# Fitting a helical minibinder to the loops of an RlpA-like barrel

The surface this binder covers is made mostly of loops. One presents an isoleucine amid small residues such as glycine and alanine, another offers an asparagine followed by a glycine, and a third carries an aspartate near a leucine and a proline. They belong to the target, an RlpA-like double-psi beta-barrel domain-containing protein from the fungal group Dikarya.

Target sequence: MFRSTIISTVLATTYFGTAAAFIGDATLFRPAIGACGAVSVDSDSVVALSPSQYANGTHCLQHILVHANGRTVDAIVVDLCPDCGSGSIALSPSAFFKLAPIDTGTGIIHVTWEFE

Starting binder sequence: SMALIEQKRILKKYARLIEAAKTKKEKRKIVRIAKRKLFRVAREAPLSPKDRRQTFRMARIQTLAIKRLAA

This is the structural model for those sequences.
């Protein structure tokens, strides 16, 4: 998975380079106008970051990879999540349900993620 | 920083006001007010010089987003 293995399992910690992964919860949110200056809809794969990782907009419009339940999704940073602790994120419905398509109703999943 | 949260609150409020506005004249007024408030946060919040510069940058970006929404 990490180096020599080419598997359709880009879901696990497939990474090149040494970017640190973050750990936290992902909650569901409905995007609209975001702090990064874009307007997004539920079908867009987008994310809101904690205040510390939003870093005053320095990561706006960058991509992250989010891992949960053996699945991976790409999401674009578009917003600030004021209530998120460091490492926790808010995902649009499109991104959230790609990671948790089967059982739901909780609205919270455990994730790891990294900047691309 | 509380400045980022306040900028997001302003952005959300004034985007809703633009959606409700019925004339271009009213939308332009809403944009002017939103811009003023976004830049006031950057000017008045207790920020380090580095964070103040970035918060001004975000105020500019968010003002442009409000203008596009109002167009």
């Amino acid at each position: 998975m990490f180096r020599s293995t080419i598997i359709s399992t880009v879901l696990a910690t497939t990474y090149f380079g040494t970017a640190a992964a973050f750990i936290g919860d992902a909650t569901l949110f409905r995007p609209a106008i975001g702090a990064c200056g874009a307007v997004s809809v539920d079908s867009d794969s987008v994310v809101a970051l904690s205040p510390s990782q939003y870093a005053n907009g320095t990561h706006c419009l960058q991509h992250i990879l989010v891992h949960a339940n053996g699945r991976t999704v790409d999401a674009i940073v578009v917003d600030l999540c004021p209530d998120c602790g460091s490492g926790s994120i808010a995902l649009s419905p499109s991104a959230f349900f790609k990671l948790a398509p089967i059982d739901t109703g909780t609205g919270i999943i455990h994730v790891t993620w990294e900047f691309e | 920083s509380m400045a980022l949260i306040e900028q997001k609150r302003i952005l959300k409020k004034y985007a809703r006001l633009i959606e409700a506005a019925k004339t271009k004249k009213e939308k332009r007024k809403i944009v002017r007010i939103a811009k003023r408030k976004l830049f006031r946060v950057a000017r008045e919040a207790p920020l380090s010089p580095k964070d103040r510069r970035q918060t001004f940058r975000m105020a500019r970006i968010q003002t442009l987003a409000i203008k596009r929404l109002a167009a």

The binder has 71 residues and meets the target with its first and third helices. All structures and binding changes described here come from computer prediction, with nothing measured at the bench. Each trial makes a mutation in the working design, meaning the best sequence so far, and only a predicted improvement is carried forward.

## Around target Ile33, Asn56 and Gly57

In the presence of Ile66Trp, predicted binding to the target is greatly diminished. Binder Ile66, on helix 3, only grazes target Ile33, yet with tryptophan there the binder cannot be placed with confidence. The large, rigid ring may not fit at this edge of the interface, although so light a contact says little about the cause. Ile66 stays.

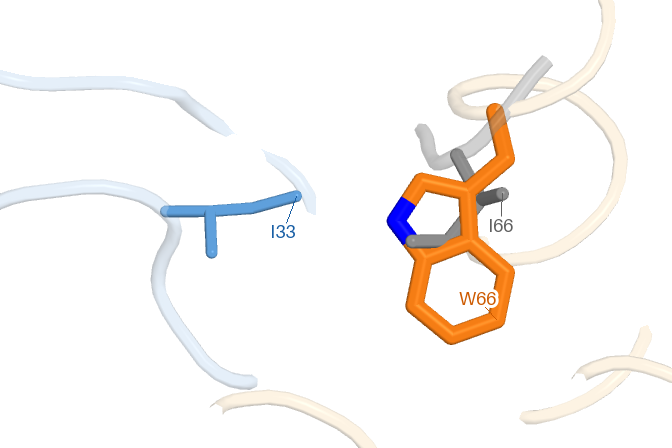
Ile66Trp laid onto the earlier design's pose, with the old side chain in gray, the new one in orange and target Ile33 in blue. Only one of the repeated predictions is pictured each time, with dashes for its possible hydrogen bonds; a bond that most other predictions lack is treated as absent in the text.

Versus the working design, Asp51Ser is predicted to bind worse. Binder Asp51, further back along helix 3, lies just within reach of target Asn56, and the serine variant has no reliable docked position. Serine is shorter and uncharged, so it may be a poorer neighbor for the asparagine's amide than a carboxylate is.

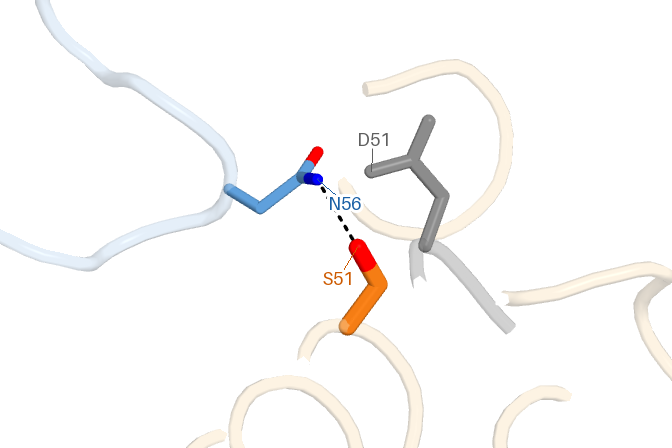
Binder mutation Asp51Ser beside target Asn56.

With Leu11Gly, modelled binding deteriorates sharply. Binder Leu11 extends from helix 1 to rest against target Ile33, a natural pairing of hydrophobic side chains. Without it, the arrangement of the complex becomes uncertain. Glycine removes that greasy surface and also tends to loosen helices, and either effect could contribute.

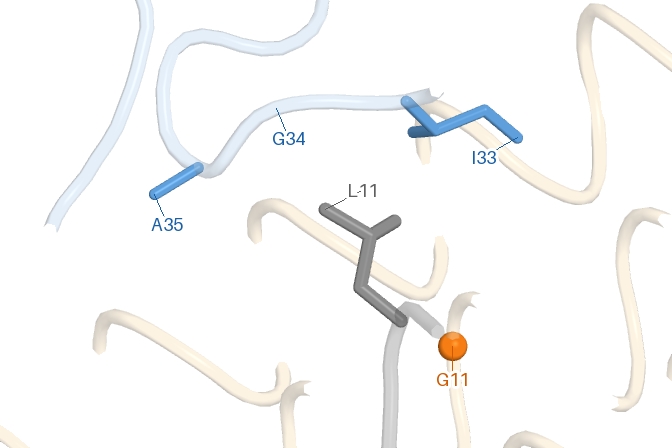
Leu11Gly with target Ile33, Gly34 and Ala35.

Due to Arg57Asn, the predicted interaction is severely undermined. Binder Arg57, on helix 3, merely brushes target Gly57, and the variant yields no trustworthy complex. The contacts do not explain a loss this large. One possibility is that asparagine, a much poorer helix former than arginine, unsettles the binder itself.

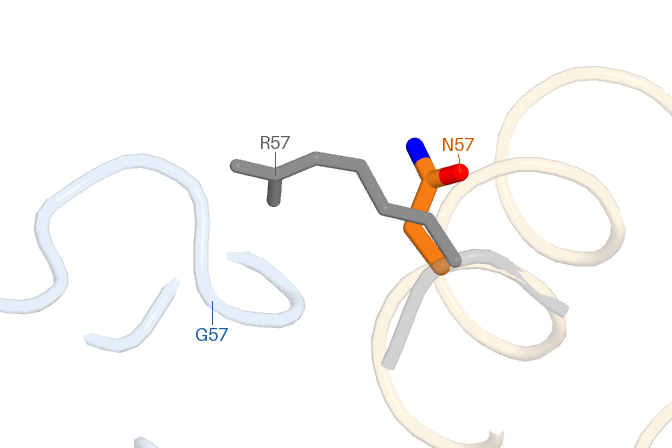
Arg57Asn laid onto the earlier design's pose, next to target Gly57.

Asp51Tyr appears highly detrimental to computed binding. A bulky aromatic ring replaces the small acid near target Asn56, and the binder again lacks a dependable placement. Since serine also fared worse, crowding alone is an unlikely explanation. The position may favor aspartate's particular combination of charge and length.

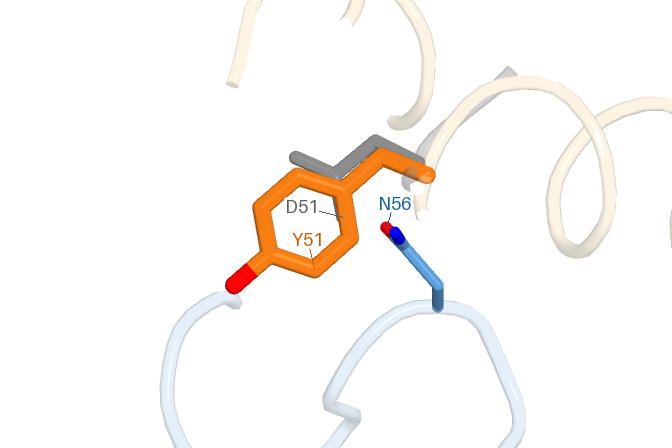
Binder mutation Asp51Tyr beside target Asn56.

If Thr55Ile is made, binding is expected to be far better. Binder Thr55, on helix 3, forms a hydrogen bond with target Asn56. Isoleucine gives up that bond and packs against the same residue, while binder Asp51, a helical turn away, gains a hydrogen bond to it. The asparagine thus has both a polar partner and a nonpolar surface to lean on, which plausibly accounts for the gain. Thr55Ile enters the working design.

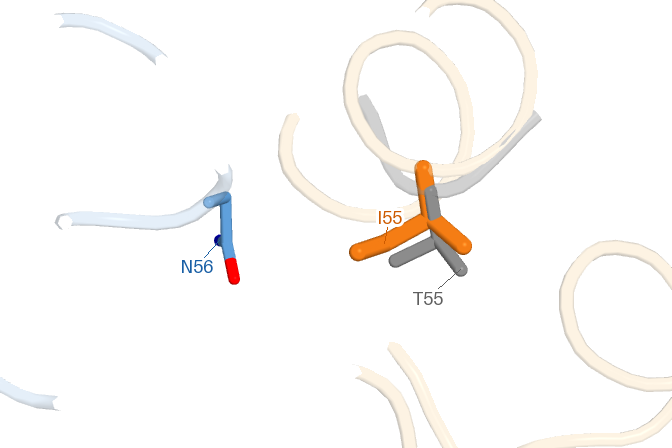
Binder mutation Thr55Ile and target Asn56.

In the presence of Met58Asp, predicted binding falls steeply. Binder Met58, in the middle of helix 3, lies over target Gly57. Glycine has no side chain, so it leaves a stretch of backbone open for a flexible methionine to cover. Aspartate gives no convincing bound structure, perhaps because it is too short for the job and its charge is costly to shield from water.

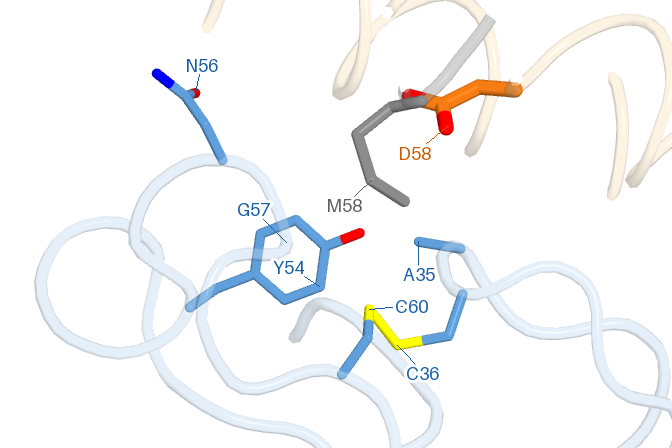
Met58Asp among target Ala35, Cys36, Tyr54, Asn56, Gly57 and Cys60.

## Helix 1, from target Leu80 to Ile33

Versus the working design, Lys8His is predicted to bind far better. Binder Lys8 makes a salt bridge with target Asp79 and lies against Leu80 and Pro82. Histidine keeps that packing and forms hydrogen bonds to Asp79 and to the backbone of Leu80.

Its neighbors change too. Binder Lys12 takes up a salt bridge with target Asp79 and a hydrogen bond to the backbone of Ile33, while binder Leu11 gains contact with target Gly34. The compact ring may let this whole stretch of helix sit more snugly. Lys8His joins Thr55Ile in the working design.

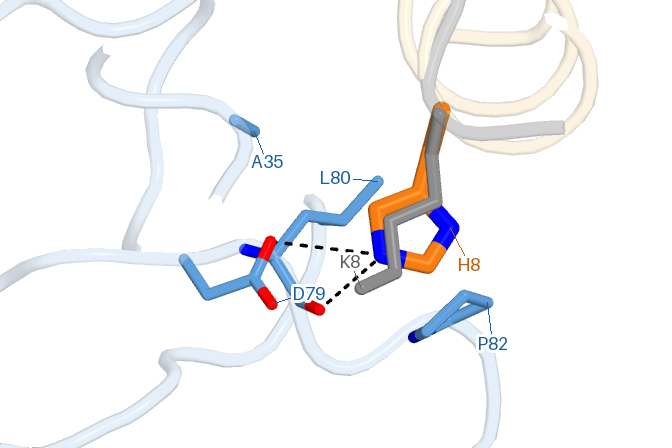
Lys8His with target Ala35, Asp79, Leu80 and Pro82.

Next comes Leu11Ser, and modelled binding deteriorates badly. Binder Leu11 now covers target Ile33, Gly34 and Ala35, whereas the serine variant has no clearly defined position on the target. Serine and glycine both strip away leucine's nonpolar bulk, which suggests that covering this loop matters a good deal.

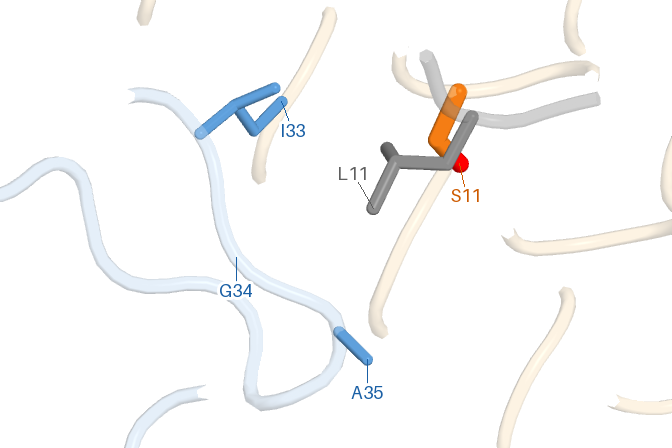
Leu11Ser facing target Ile33, Gly34 and Ala35.

## Helix 3, across target Gly37 and Gly57

Due to Ile61Phe, the computed interaction is weakened. At binder position 61, isoleucine and phenylalanine alike only skim target Cys36 and Gly37. The visible difference lies two turns along the helix, where binder Arg68 loses a hydrogen bond to the backbone of target Gly37. The larger ring may nudge the helix, though the lost bond need not be what costs binding.

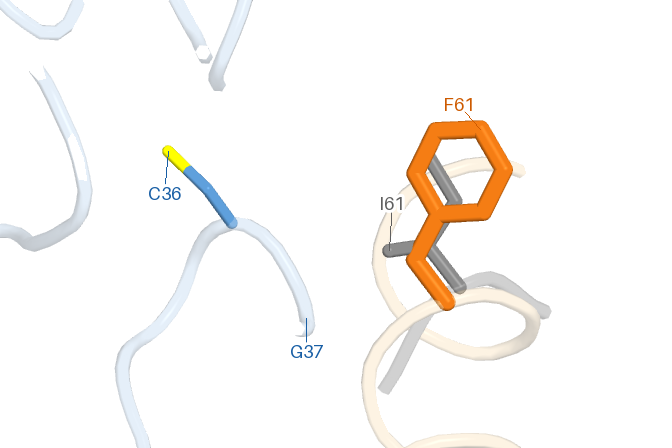
Ile61Phe near target Cys36 and Gly37.

Arg68Glu appears inconsequential for predicted binding. The binder's arginine donates a hydrogen bond to the backbone of target Gly37, while glutamate makes no lasting contact with the target. That bond therefore looks dispensable, and its loss is probably not enough to explain the Ile61Phe result. With no gain on offer, the working design keeps Arg68.

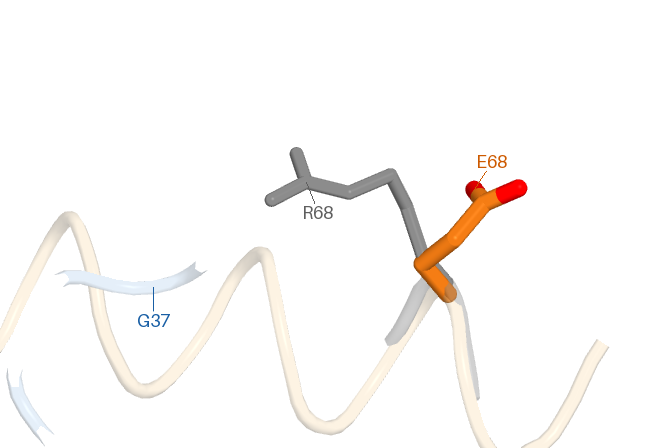
Binder mutation Arg68Glu and target Gly37.

If Ile55Arg is made, binding is expected to be poorer. Arginine still lies against target Asn56, as isoleucine does, and even adds a hydrogen bond to its backbone. However, binder Met58 loses its packing against target Gly57. The long, charged side chain may win its new bond at the expense of a more valuable contact next door.

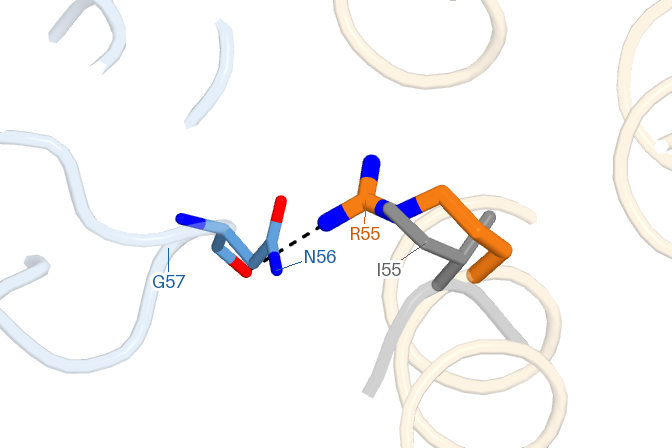
Ile55Arg with target Asn56 and Gly57.

With Met58Tyr present, predicted binding is much diminished. Where binder Met58 fits over target Gly57, tyrosine leaves the docking in doubt. Its stiff ring may be unable to follow the target's backbone as methionine can. Both a small acid and a large aromatic fare badly here, pointing to a need for a pliable, nonpolar side chain of moderate size.

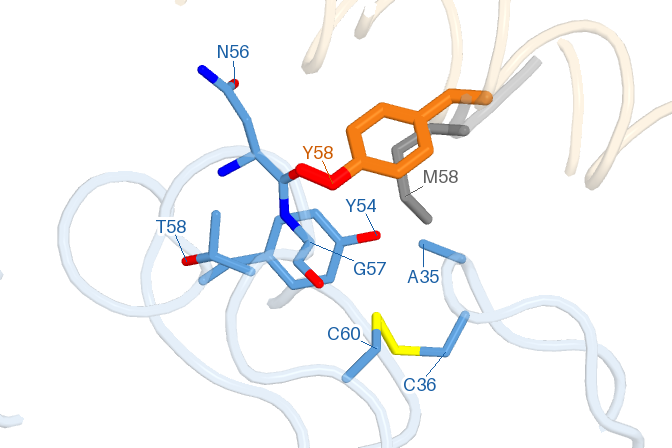
Met58Tyr among target Ala35, Cys36, Tyr54, Asn56, Gly57, Thr58 and Cys60.

Versus the working design, Gln62Glu is modelled to bind about equally well. Binder Gln62 touches target Ala35 and hydrogen-bonds to its backbone. Glutamate, similar in shape but lacking the amide donor, keeps only the packing. Meanwhile binder Gln54 gains a hydrogen bond to target Asn56, and binder Ile61 settles against target Cys36. These shifts may offset one another, and Gln62 is retained.

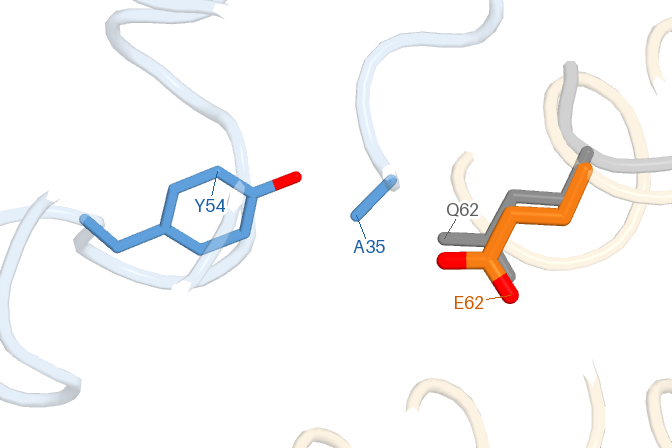
Gln62Glu with target Ala35 and Tyr54.

## Both helices, around target Asn56, Leu80 and Cys36

With Leu4Gln, predicted binding improves on the working design. Binder Leu4, near the start of helix 1, nestles among target Pro51, Tyr54, Asn56 and Leu80. Glutamine preserves those contacts and adds hydrogen bonds to the backbone of Pro51 and Asn56, so its amide seems to satisfy polar groups that leucine can only cover.

Nearby, binder Ser1 gains a hydrogen bond to target Asn56 and binder Ile5 meets target Pro51, although binder His8 loses its bond to target Asp79. Leu4Gln is carried forward with Lys8His and Thr55Ile.

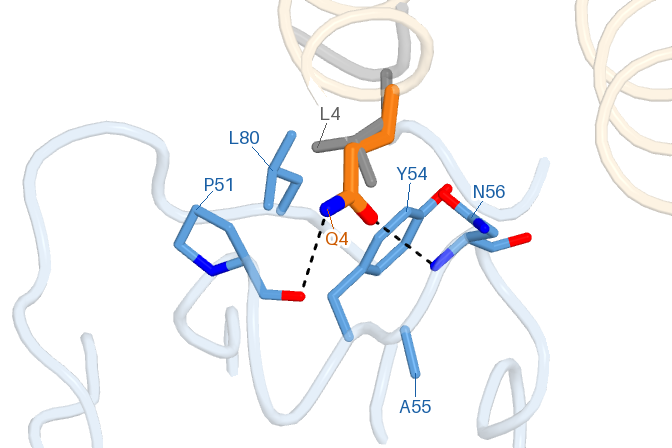
Leu4Gln among target Pro51, Tyr54, Ala55, Asn56 and Leu80.

After Ile55Leu, the computed interaction is essentially undisturbed. On helix 3, leucine rests against target Asn56 just as isoleucine does. The two share their size and hydrophobic character, so the exact branching seems to matter little. Ile55 remains in place.

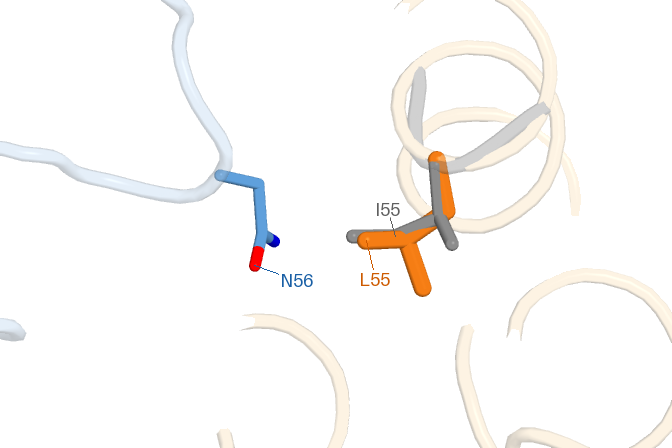
Binder mutation Ile55Leu beside target Asn56.

His8Ser appears to make little difference to predicted binding. Binder His8 bonds to the backbone of target Leu80 and presses against Leu80 and Pro82, whereas serine makes only glancing contact with Ala35, Asp79 and Leu80. Binder Leu11 also loses its packing with target Gly34 and Ala35, and binder Lys12 trades its hydrogen bond to target Ile33 for packing against it.

The contacts do not explain why these losses are tolerated. Perhaps the earlier gain owed something to simply removing the long lysine, or perhaps Gln4 now steadies this end of the binder. His8 stays.

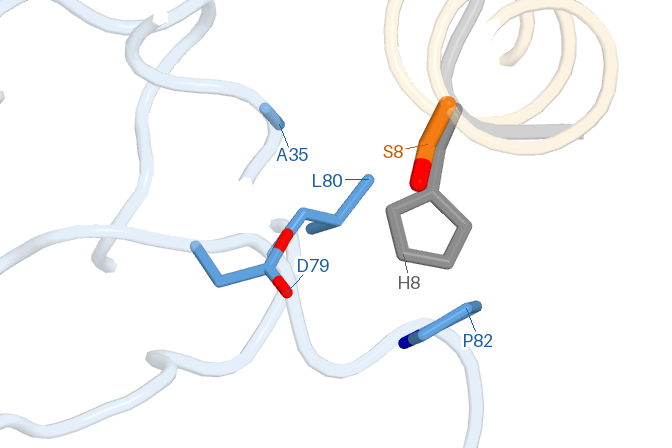
His8Ser with target Ala35, Asp79, Leu80 and Pro82.

If Gln4Ser is made, binding is expected to be comparable. Serine gives up glutamine's backbone hydrogen bonds and much of its packing, but still touches target Tyr54 and forms a hydrogen bond with Asn56. Binder Leu11 also slips off target Ala35. A polar link to this part of the target may count for more than filling the space. The working design keeps Gln4.

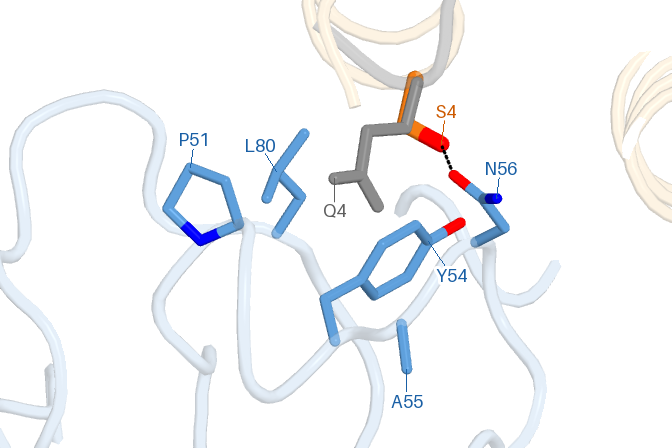
Gln4Ser among target Pro51, Tyr54, Ala55, Asn56 and Leu80.

In the presence of Ile61Thr, modelled binding appears largely unaffected. Like the isoleucine it replaces on helix 3, threonine hardly reaches target Cys36 and Gly37. Set beside the phenylalanine result, this suggests that the position accepts a smaller, more polar side chain more readily than extra bulk. The mutation is not carried forward.

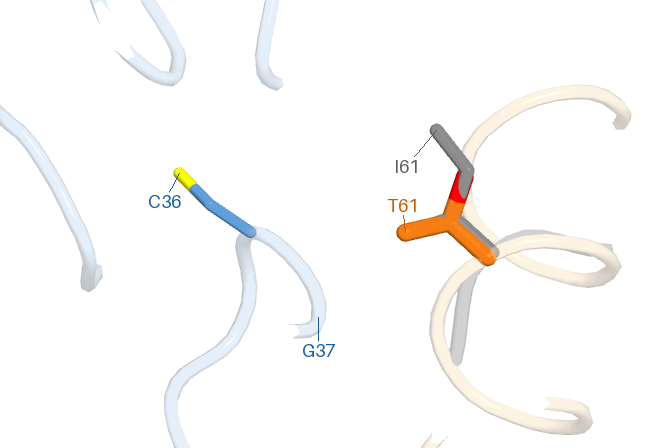
Ile61Thr near target Cys36 and Gly37.

## The interface as a whole

The best design in the series is Leu4Gln/Lys8His/Thr55Ile. It has a confidently modelled interface and is predicted to bind far better than the starting sequence.

Final binder sequence: SMAQIEQHRILKKYARLIEAAKTKKEKRKIVRIAKRKLFRVAREAPLSPKDRRQIFRMARIQTLAIKRLAA

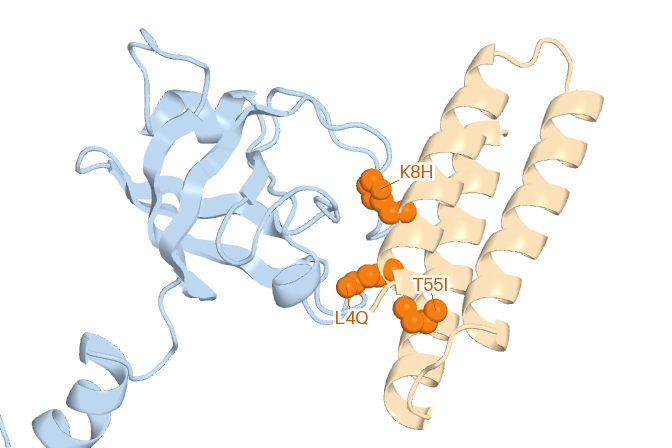
The whole final complex, with the target in pale blue, the binder in pale orange and the side chains of Leu4Gln/Lys8His/Thr55Ile as orange spheres.

The predictions favor a binder that lays well-sized nonpolar side chains over the target's loops: leucine at position 11 against target Ile33, Gly34 and Ala35, methionine at 58 over target Gly57, and isoleucine or leucine at 55 against target Asn56.

Around these, they favor polar groups that can reach the target's backbone and exposed side chains. Binder position 4 does well with glutamine or serine, each bonding to target Asn56, and position 51 prefers aspartate to either alternative tried. At position 8, histidine outperforms lysine, with binder Lys12 then pairing with target Asp79, and serine serves about as well once Gln4 is present. Binder positions 62 and 68 each tolerate glutamate, and 61 tolerates threonine.

The changes to avoid, by these predictions, are shrinking Leu11 to glycine or serine, replacing Met58 with an acid or an aromatic, putting arginine at 55 or asparagine at 57, and adding large rings at 61 or 66. An extra hydrogen bond is no guarantee of better predicted binding on this surface, and it seems most useful when the packing around it survives.